Mutating a nanobody against an Elizabethkingia single-stranded DNA-binding protein

The target was single-stranded DNA-binding protein from Elizabethkingia, possibly a single domain of it: MEKTNRIYLSGEIIADVDFSCESCAIAWVKLETIDSFVDEAGEEYSTVQDHNLVAVGNIAEIFKNFLLKGMKIQVWGKLAYHSYKEGDKDLRHVSIHVEKVKY

The starting nanobody (VHH), numbered sequentially along the chain: QVQLVESGGGLVQAGGSLRLSCAASGSGFSEKILGWYRQAPGKQRELVAAILSSGNAGYADSVKGRFTISRDNAKNTVYLQMNSLKPGDTAVYYCNLLEVEDDKLYFYWGQGTQVTVSS

In silico complex, binder last:
Amino acid sequence: MEKTNRIYLSGEIIADVDFSCESCAIAWVKLETIDSFVDEAGEEYSTVQDHNLVAVGNIAEIFKNFLLKGMKIQVWGKLAYHSYKEGDKDLRHVSIHVEKVKY
Amino acid sequence: QVQLVESGGGLVQAGGSLRLSCAASGSGFSEKILGWYRQAPGKQRELVAAILSSGNAGYADSVKGRFTISRDNAKNTVYLQMNSLKPGDTAVYYCNLLEVEDDKLYFYWGQGTQVTVSS
Repeated sequence: MEKTNRIYLSGEIIADVDFSCESCAIAWVKLETIDSFVDEAGEEYSTVQDHNLVAVGNIAEIFKNFLLKGMKIQVWGKLAYHSYKEGDKDLRHVSIHVEKVKY
Repeated sequence: QVQLVESGGGLVQAGGSLRLSCAASGSGFSEKILGWYRQAPGKQRELVAAILSSGNAGYADSVKGRFTISRDNAKNTVYLQMNSLKPGDTAVYYCNLLEVEDDKLYFYWGQGTQVTVSS
């Protein structure tokens, strides 16, 4: 069995694209997804999640120049975890490193 | 290789409306992403509105609810309908098009069209 780390998300950009490191060609995007399901009684439920996307290089330039809050996009990429300490706590930050975008 | 021709700018009273047009040359317009930027005197150029190849559109907070971007793929044209104009909307407006070919990005810009909103 091959080990893989692949993500597909379809969602809406819910915050302004962040370009705080202009010389690094890095962009940060917050993407909202909604999963809906219907139980056996026919009751409809949904789950809303916010995802931190990070893009570099060409994809960052696309994000910087054309993506705005409210747009719906499809992304493919991989999960990346960053561990750090805050006092005595070990914390993890997760992001999705974007490899492909469909507009 | 892609040429963009903007039109529709001019002088208008505050509260008025203008419609900008940008006609693009070349093939594959329906696959392109288009945007409108503006640059006021002494300020950095800013993205105002963009429309994806899917037809999904986005707007800067400063214009949301007043401006509408749209595209007509049969005419290779993108539009910016600007309603309830304010003096702060005075700027040169630029059409911008992104072409992706062989994993390279090509950004094309129009010449710009002046919009002046008088109080």

All structures and binding outcomes below came from prediction, and none was measured.

F107R, in the binder's CDR3, was predicted to weaken binding. The phenylalanine had rested against N65 and F66 on a target helix, and the arginine gave up those contacts for a salt bridge with target E61. An exposed ion pair was probably poor compensation for the lost aromatic packing. The starting design remained the incumbent.

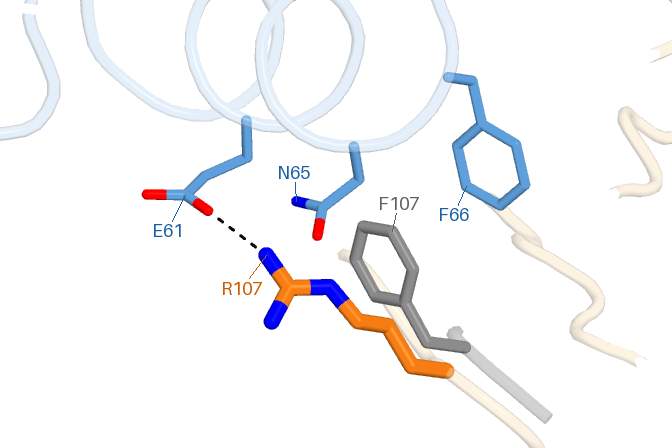
F107R with target E61, N65 and F66, showing the old side chain in gray, the new one in orange and target residues in blue. Here and below, any dashes link polar atoms that lie close in one sampled model; the text counts only contacts that most of the models share.

The CDR1 mutation I33L was predicted to boost binding. Isoleucine and leucine both lay against the target aromatics F66 and Y103, so the partners did not change. Leucine branches one carbon farther from the backbone, which may have given it a better fit against those rings. This design became the incumbent.

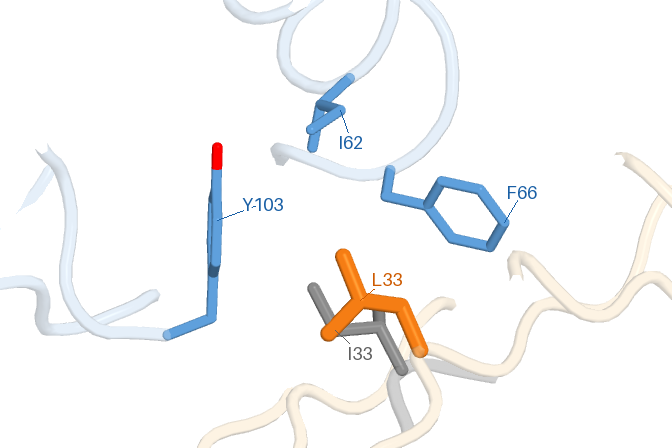
I33L beside target I62, F66 and Y103.

G58L, in CDR2, was predicted to be severely damaging and was dropped. The glycine had made only glancing contact with target L68, K69 and M71, and with leucine in its place the complex could not be modelled with confidence. The binder's backbone may have run too close to this target segment to leave room for a side chain.

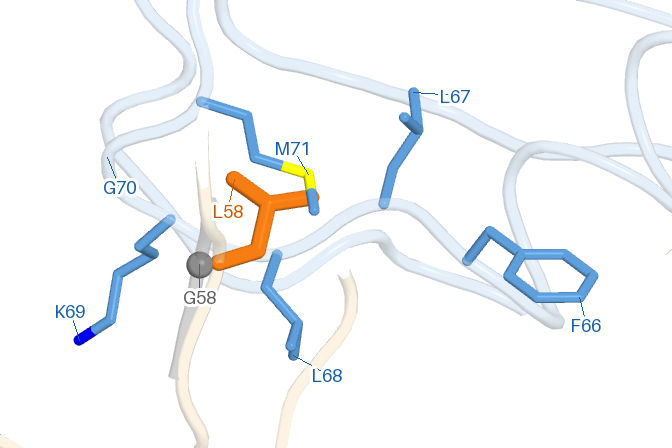
G58L, superimposed on the incumbent's pose, with target residues F66 through M71.

At the next CDR2 position, Y59K was predicted to be tolerated, with no clear gain or loss. Tyrosine and lysine each just brushed target L68 and K69, which suggested that the tyrosine ring contributed little that a flexible chain could not. The incumbent kept Y59.

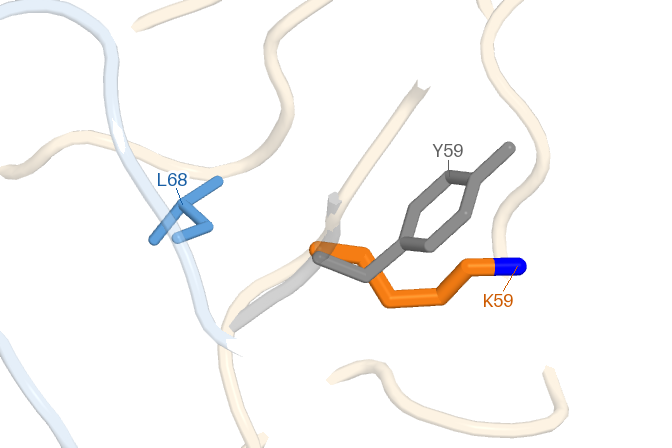
Y59K next to target L68.

L97K, in CDR3, was predicted to diminish binding sharply. Both side chains were only marginally in contact with target F66, but elsewhere binder S54 lost a hydrogen bond to the backbone of target Y103. The local contacts did not explain the result. Replacing a hydrophobic residue with a charged one may have unsettled the binder's loops, and the mutation was discarded.

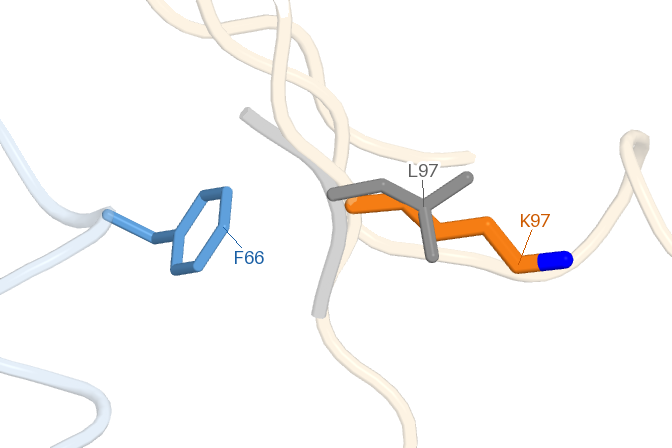
L97K in relation to target F66.

The CDR2 mutation G58N was predicted to weaken binding greatly and was not kept. Where glycine had grazed target L68, K69 and M71, asparagine left no reliable binding pose. A polar side chain had now fared as badly as a hydrophobic one, which pointed to a need for glycine's small size or its backbone freedom.

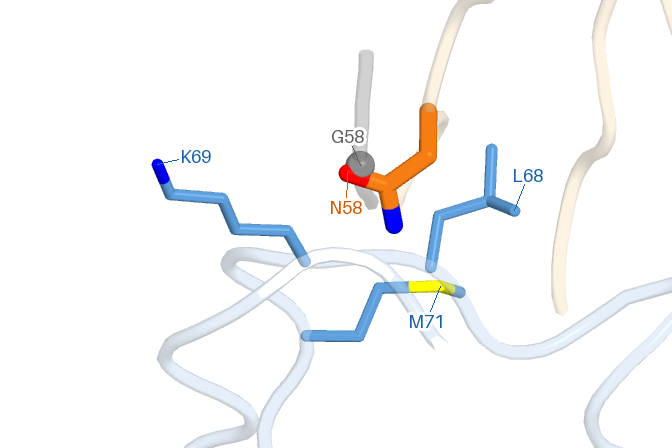
G58N with target L68, K69 and M71.

L98Q, in CDR3, was predicted to be highly damaging. The leucine had sat against I62 and F66, a nonpolar patch on the target helix, and the glutamine design could not be placed on the target with confidence. An amide would be costly to strip of water against such a surface, a likely reason for the loss. L98 stayed.

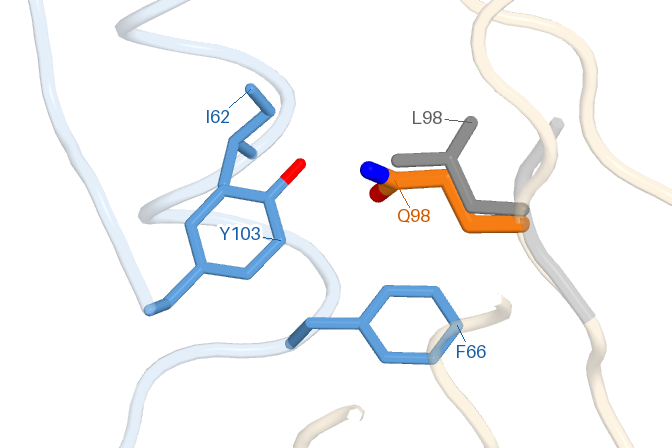
L98Q among target I62, F66 and Y103.

In CDR2, S53P was predicted to strengthen binding. The serine had hydrogen-bonded to the backbone of target Y103 in the starting design, but in the incumbent it only skimmed that residue. Proline made firmer packing contact with Y103. Its ring offered nonpolar surface and may also have stiffened the loop in a useful shape. I33L/S53P became the incumbent.

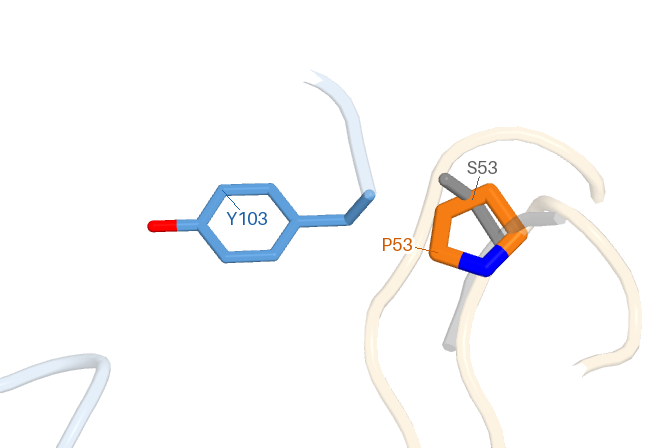
S53P alongside target Y103.

A57V, also in CDR2, was predicted to diminish binding. Alanine and valine were both at the edge of contact with target G70 and M71, so the extra bulk added no real packing. The contacts gave no clear cause, although a β-branched residue might have strained this stretch of the binder. The alanine was retained.

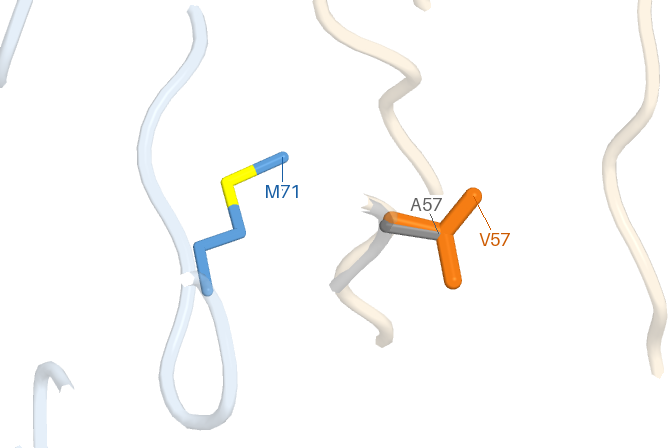
A57V near target M71.

The CDR2 mutation N56H was predicted to reduce binding substantially. Histidine leaned on target K72 just as asparagine had, so no lost contact accounted for the drop. The larger, more rigid ring may have fitted poorly beside this target strand. The incumbent was unchanged.

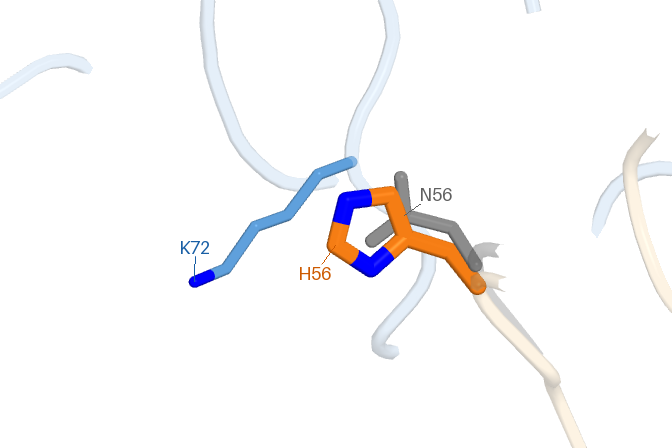
N56H beside target K72.

S54I, in CDR2, was predicted to be very damaging and was set aside. The serine had hydrogen-bonded to the backbone of target Y103 through both its own backbone and its hydroxyl. Isoleucine lost that bonding and hardly reached Y103. Binder N56 also gained contact with target M71, while binder L98 lost contact with target I62. A bulky residue with no hydroxyl seemed to have loosened this anchor and shifted the binder.

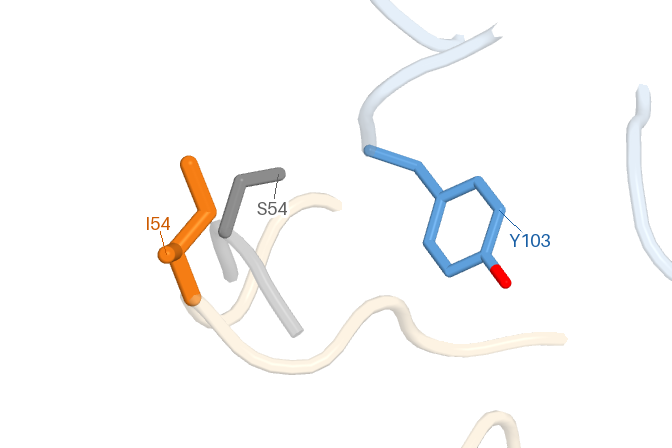
S54I with target Y103.

In CDR1, L33P was predicted to weaken binding. Proline still met target F66 and Y103, as leucine had. Its shorter reach may have filled the space less well, or its constrained backbone may have suited this position less than it did position 53. The incumbent kept its leucine.

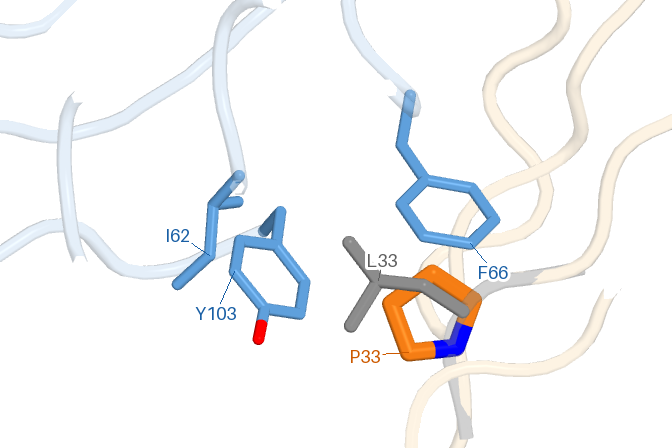
L33P facing target I62, F66 and Y103.

N96Y, at the base of CDR3, was predicted to diminish binding markedly. The asparagine had been in contact with target F66. Tyrosine touched both N65 and F66 on the target, and binder N56 picked up target M71, so the added contacts gave no hint of the loss. The large ring may have crowded an already occupied space around F66. It was not carried forward.

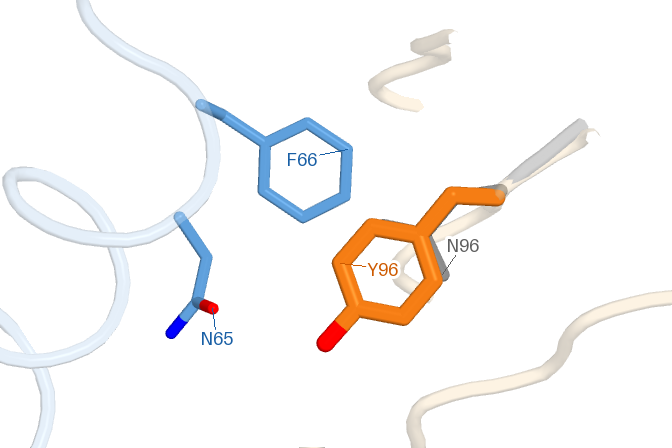
N96Y next to target N65 and F66.

The CDR1 mutation L33S was predicted to be severely damaging. Leucine had spanned target F66 and Y103, whereas the serine design yielded no dependable pose and was dropped. Leucine had outperformed isoleucine and proline here, and the small, polar serine fared very poorly. That pattern suggested a site needing both hydrophobic bulk and a particular shape.

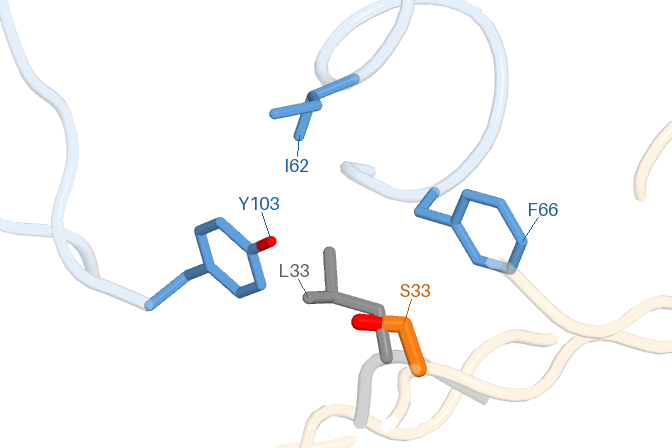
L33S with target I62, F66 and Y103.

Y59W, in CDR2, was predicted to weaken binding considerably. Tyrosine had lightly touched target L68 and K69, and tryptophan kept only the faint contact with L68. So small a change did not explain the outcome. Since lysine had been tolerated, the broad, rigid indole may simply have been hard to accommodate. Y59 remained.

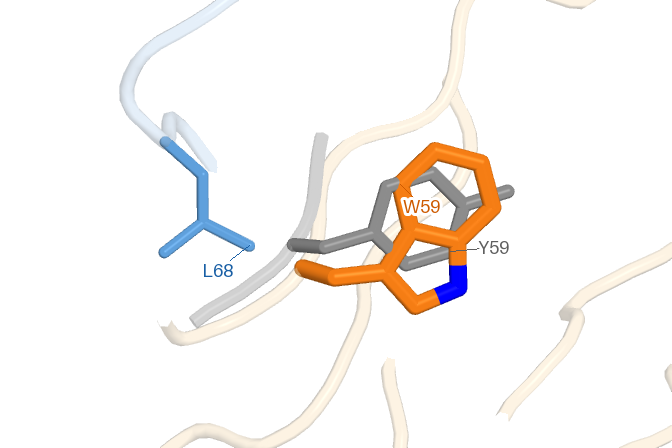
Y59W near target L68.

L34H, in CDR1, was predicted to be damaging. Neither leucine nor histidine did more than graze target F66, so the interface offered no direct explanation. This position usually faces the core of a nanobody, where a polar ring could have disturbed the support for neighboring binder L33. The mutation was left behind.

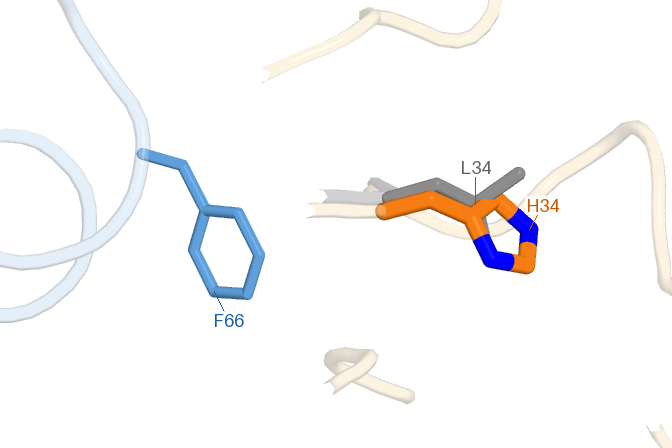
L34H in relation to target F66.

The CDR2 mutation N56S was predicted to boost binding. Asparagine had merely rested against target K72, while serine formed a hydrogen bond to that residue's backbone. A short side chain apparently put its hydroxyl at the right distance from the target strand, which also fitted the poor showing of the larger histidine. I33L/S53P/N56S became the incumbent.

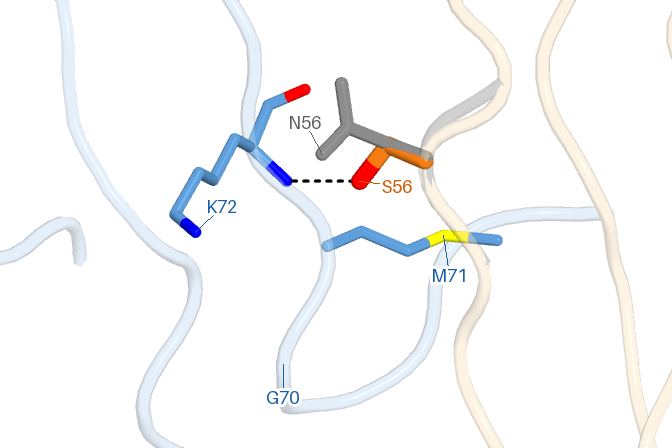
N56S alongside target G70, M71 and K72.

S54F, in CDR2, was predicted to diminish binding strongly. Phenylalanine preserved the backbone-to-backbone hydrogen bond with target Y103 and lay against target K102 and Y103, but it could not make the serine's side-chain hydrogen bond. Isoleucine had lacked that bond too, so the hydroxyl, the small size or both appeared to matter more than added hydrophobic contact. S54 was kept.

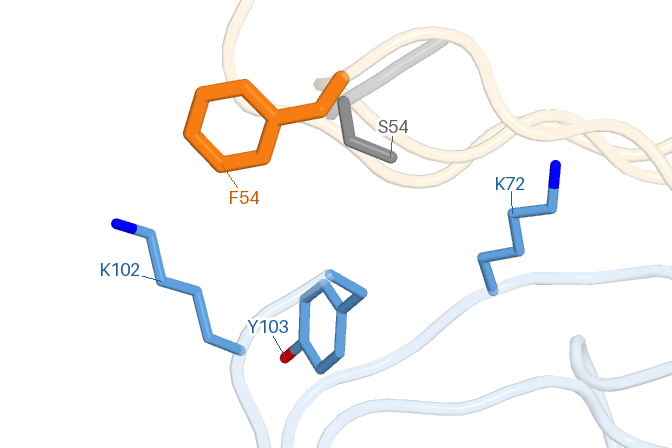
S54F with target K72, K102 and Y103.

K32Y, in CDR1, was predicted to leave binding essentially unchanged. Neither lysine nor tyrosine held a consistent contact with the target, which probably explained why such different side chains were interchangeable. The incumbent stood.

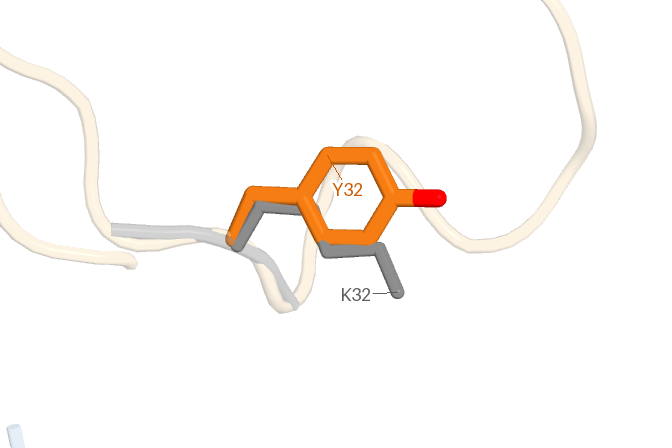
K32Y, with no target residue close enough to be drawn.

The best design overall was I33L/S53P/N56S. It was predicted to bind far better than the starting nanobody, and its interface was modelled with confidence.

Its sequence was: QVQLVESGGGLVQAGGSLRLSCAASGSGFSEKLLGWYRQAPGKQRELVAAILPSGSAGYADSVKGRFTISRDNAKNTVYLQMNSLKPGDTAVYYCNLLEVEDDKLYFYWGQGTQVTVSS

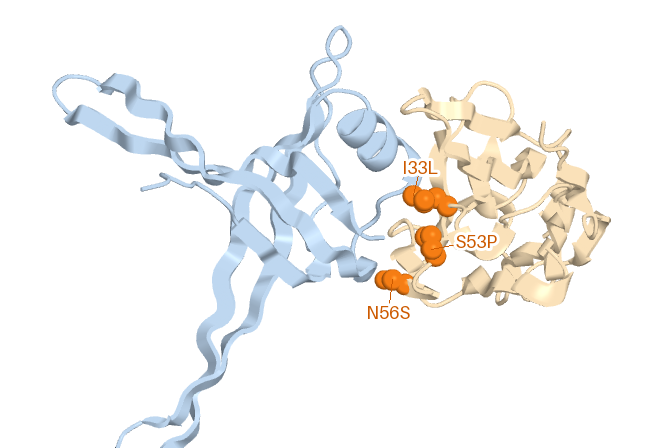
The final complex, with the target in pale blue, the binder in pale orange and the side chains that differ from the start as orange spheres.

The predictions favored a binder that covered the hydrophobic surface around target F66 with well-fitted side chains. Binder L33, L47, A50, N96, L98 and F107 all gathered around that ring. Leucine was the best residue tried at position 33, between target F66 and Y103. Leucine was also preferred to glutamine at 98, against target I62 and F66, and phenylalanine to arginine at 107, even though arginine formed a salt bridge. At 96, the modest asparagine did much better than tyrosine.

Along target K72 and Y103, the predictions favored compact CDR2 residues: proline at 53 to pack against Y103, and serines at 54 and 56 to hydrogen-bond with the backbones of Y103 and K72, respectively. Glycine was preferred at 58 and alanine at 57, close to the target segment from L68 to M71.

Other contacts were present in both the starting and final models but were never tested by mutation. Binder Y37 hydrogen-bonded to target N65, and binder L52 lay against target L67, M71 and Y103. Binder D61 formed a salt bridge with target K69, despite the like charge of target D16 nearby. Binder D103 and L105 engaged target N58, with L105 also reaching target I62.

The predictions argued against polar replacements for the hydrophobic residues facing target F66, against added bulk at binder positions 54, 56, 57, 58 and 96, and against tryptophan at 59. They also favored keeping binder L34 and L97, which hardly met the target, so sparse contact was no sign that a position was free to change. Only K32Y and Y59K were neutral. Overall, the models favored snug nonpolar packing around target F66 and Y103, with small hydrogen-bonding side chains against the target's exposed backbone.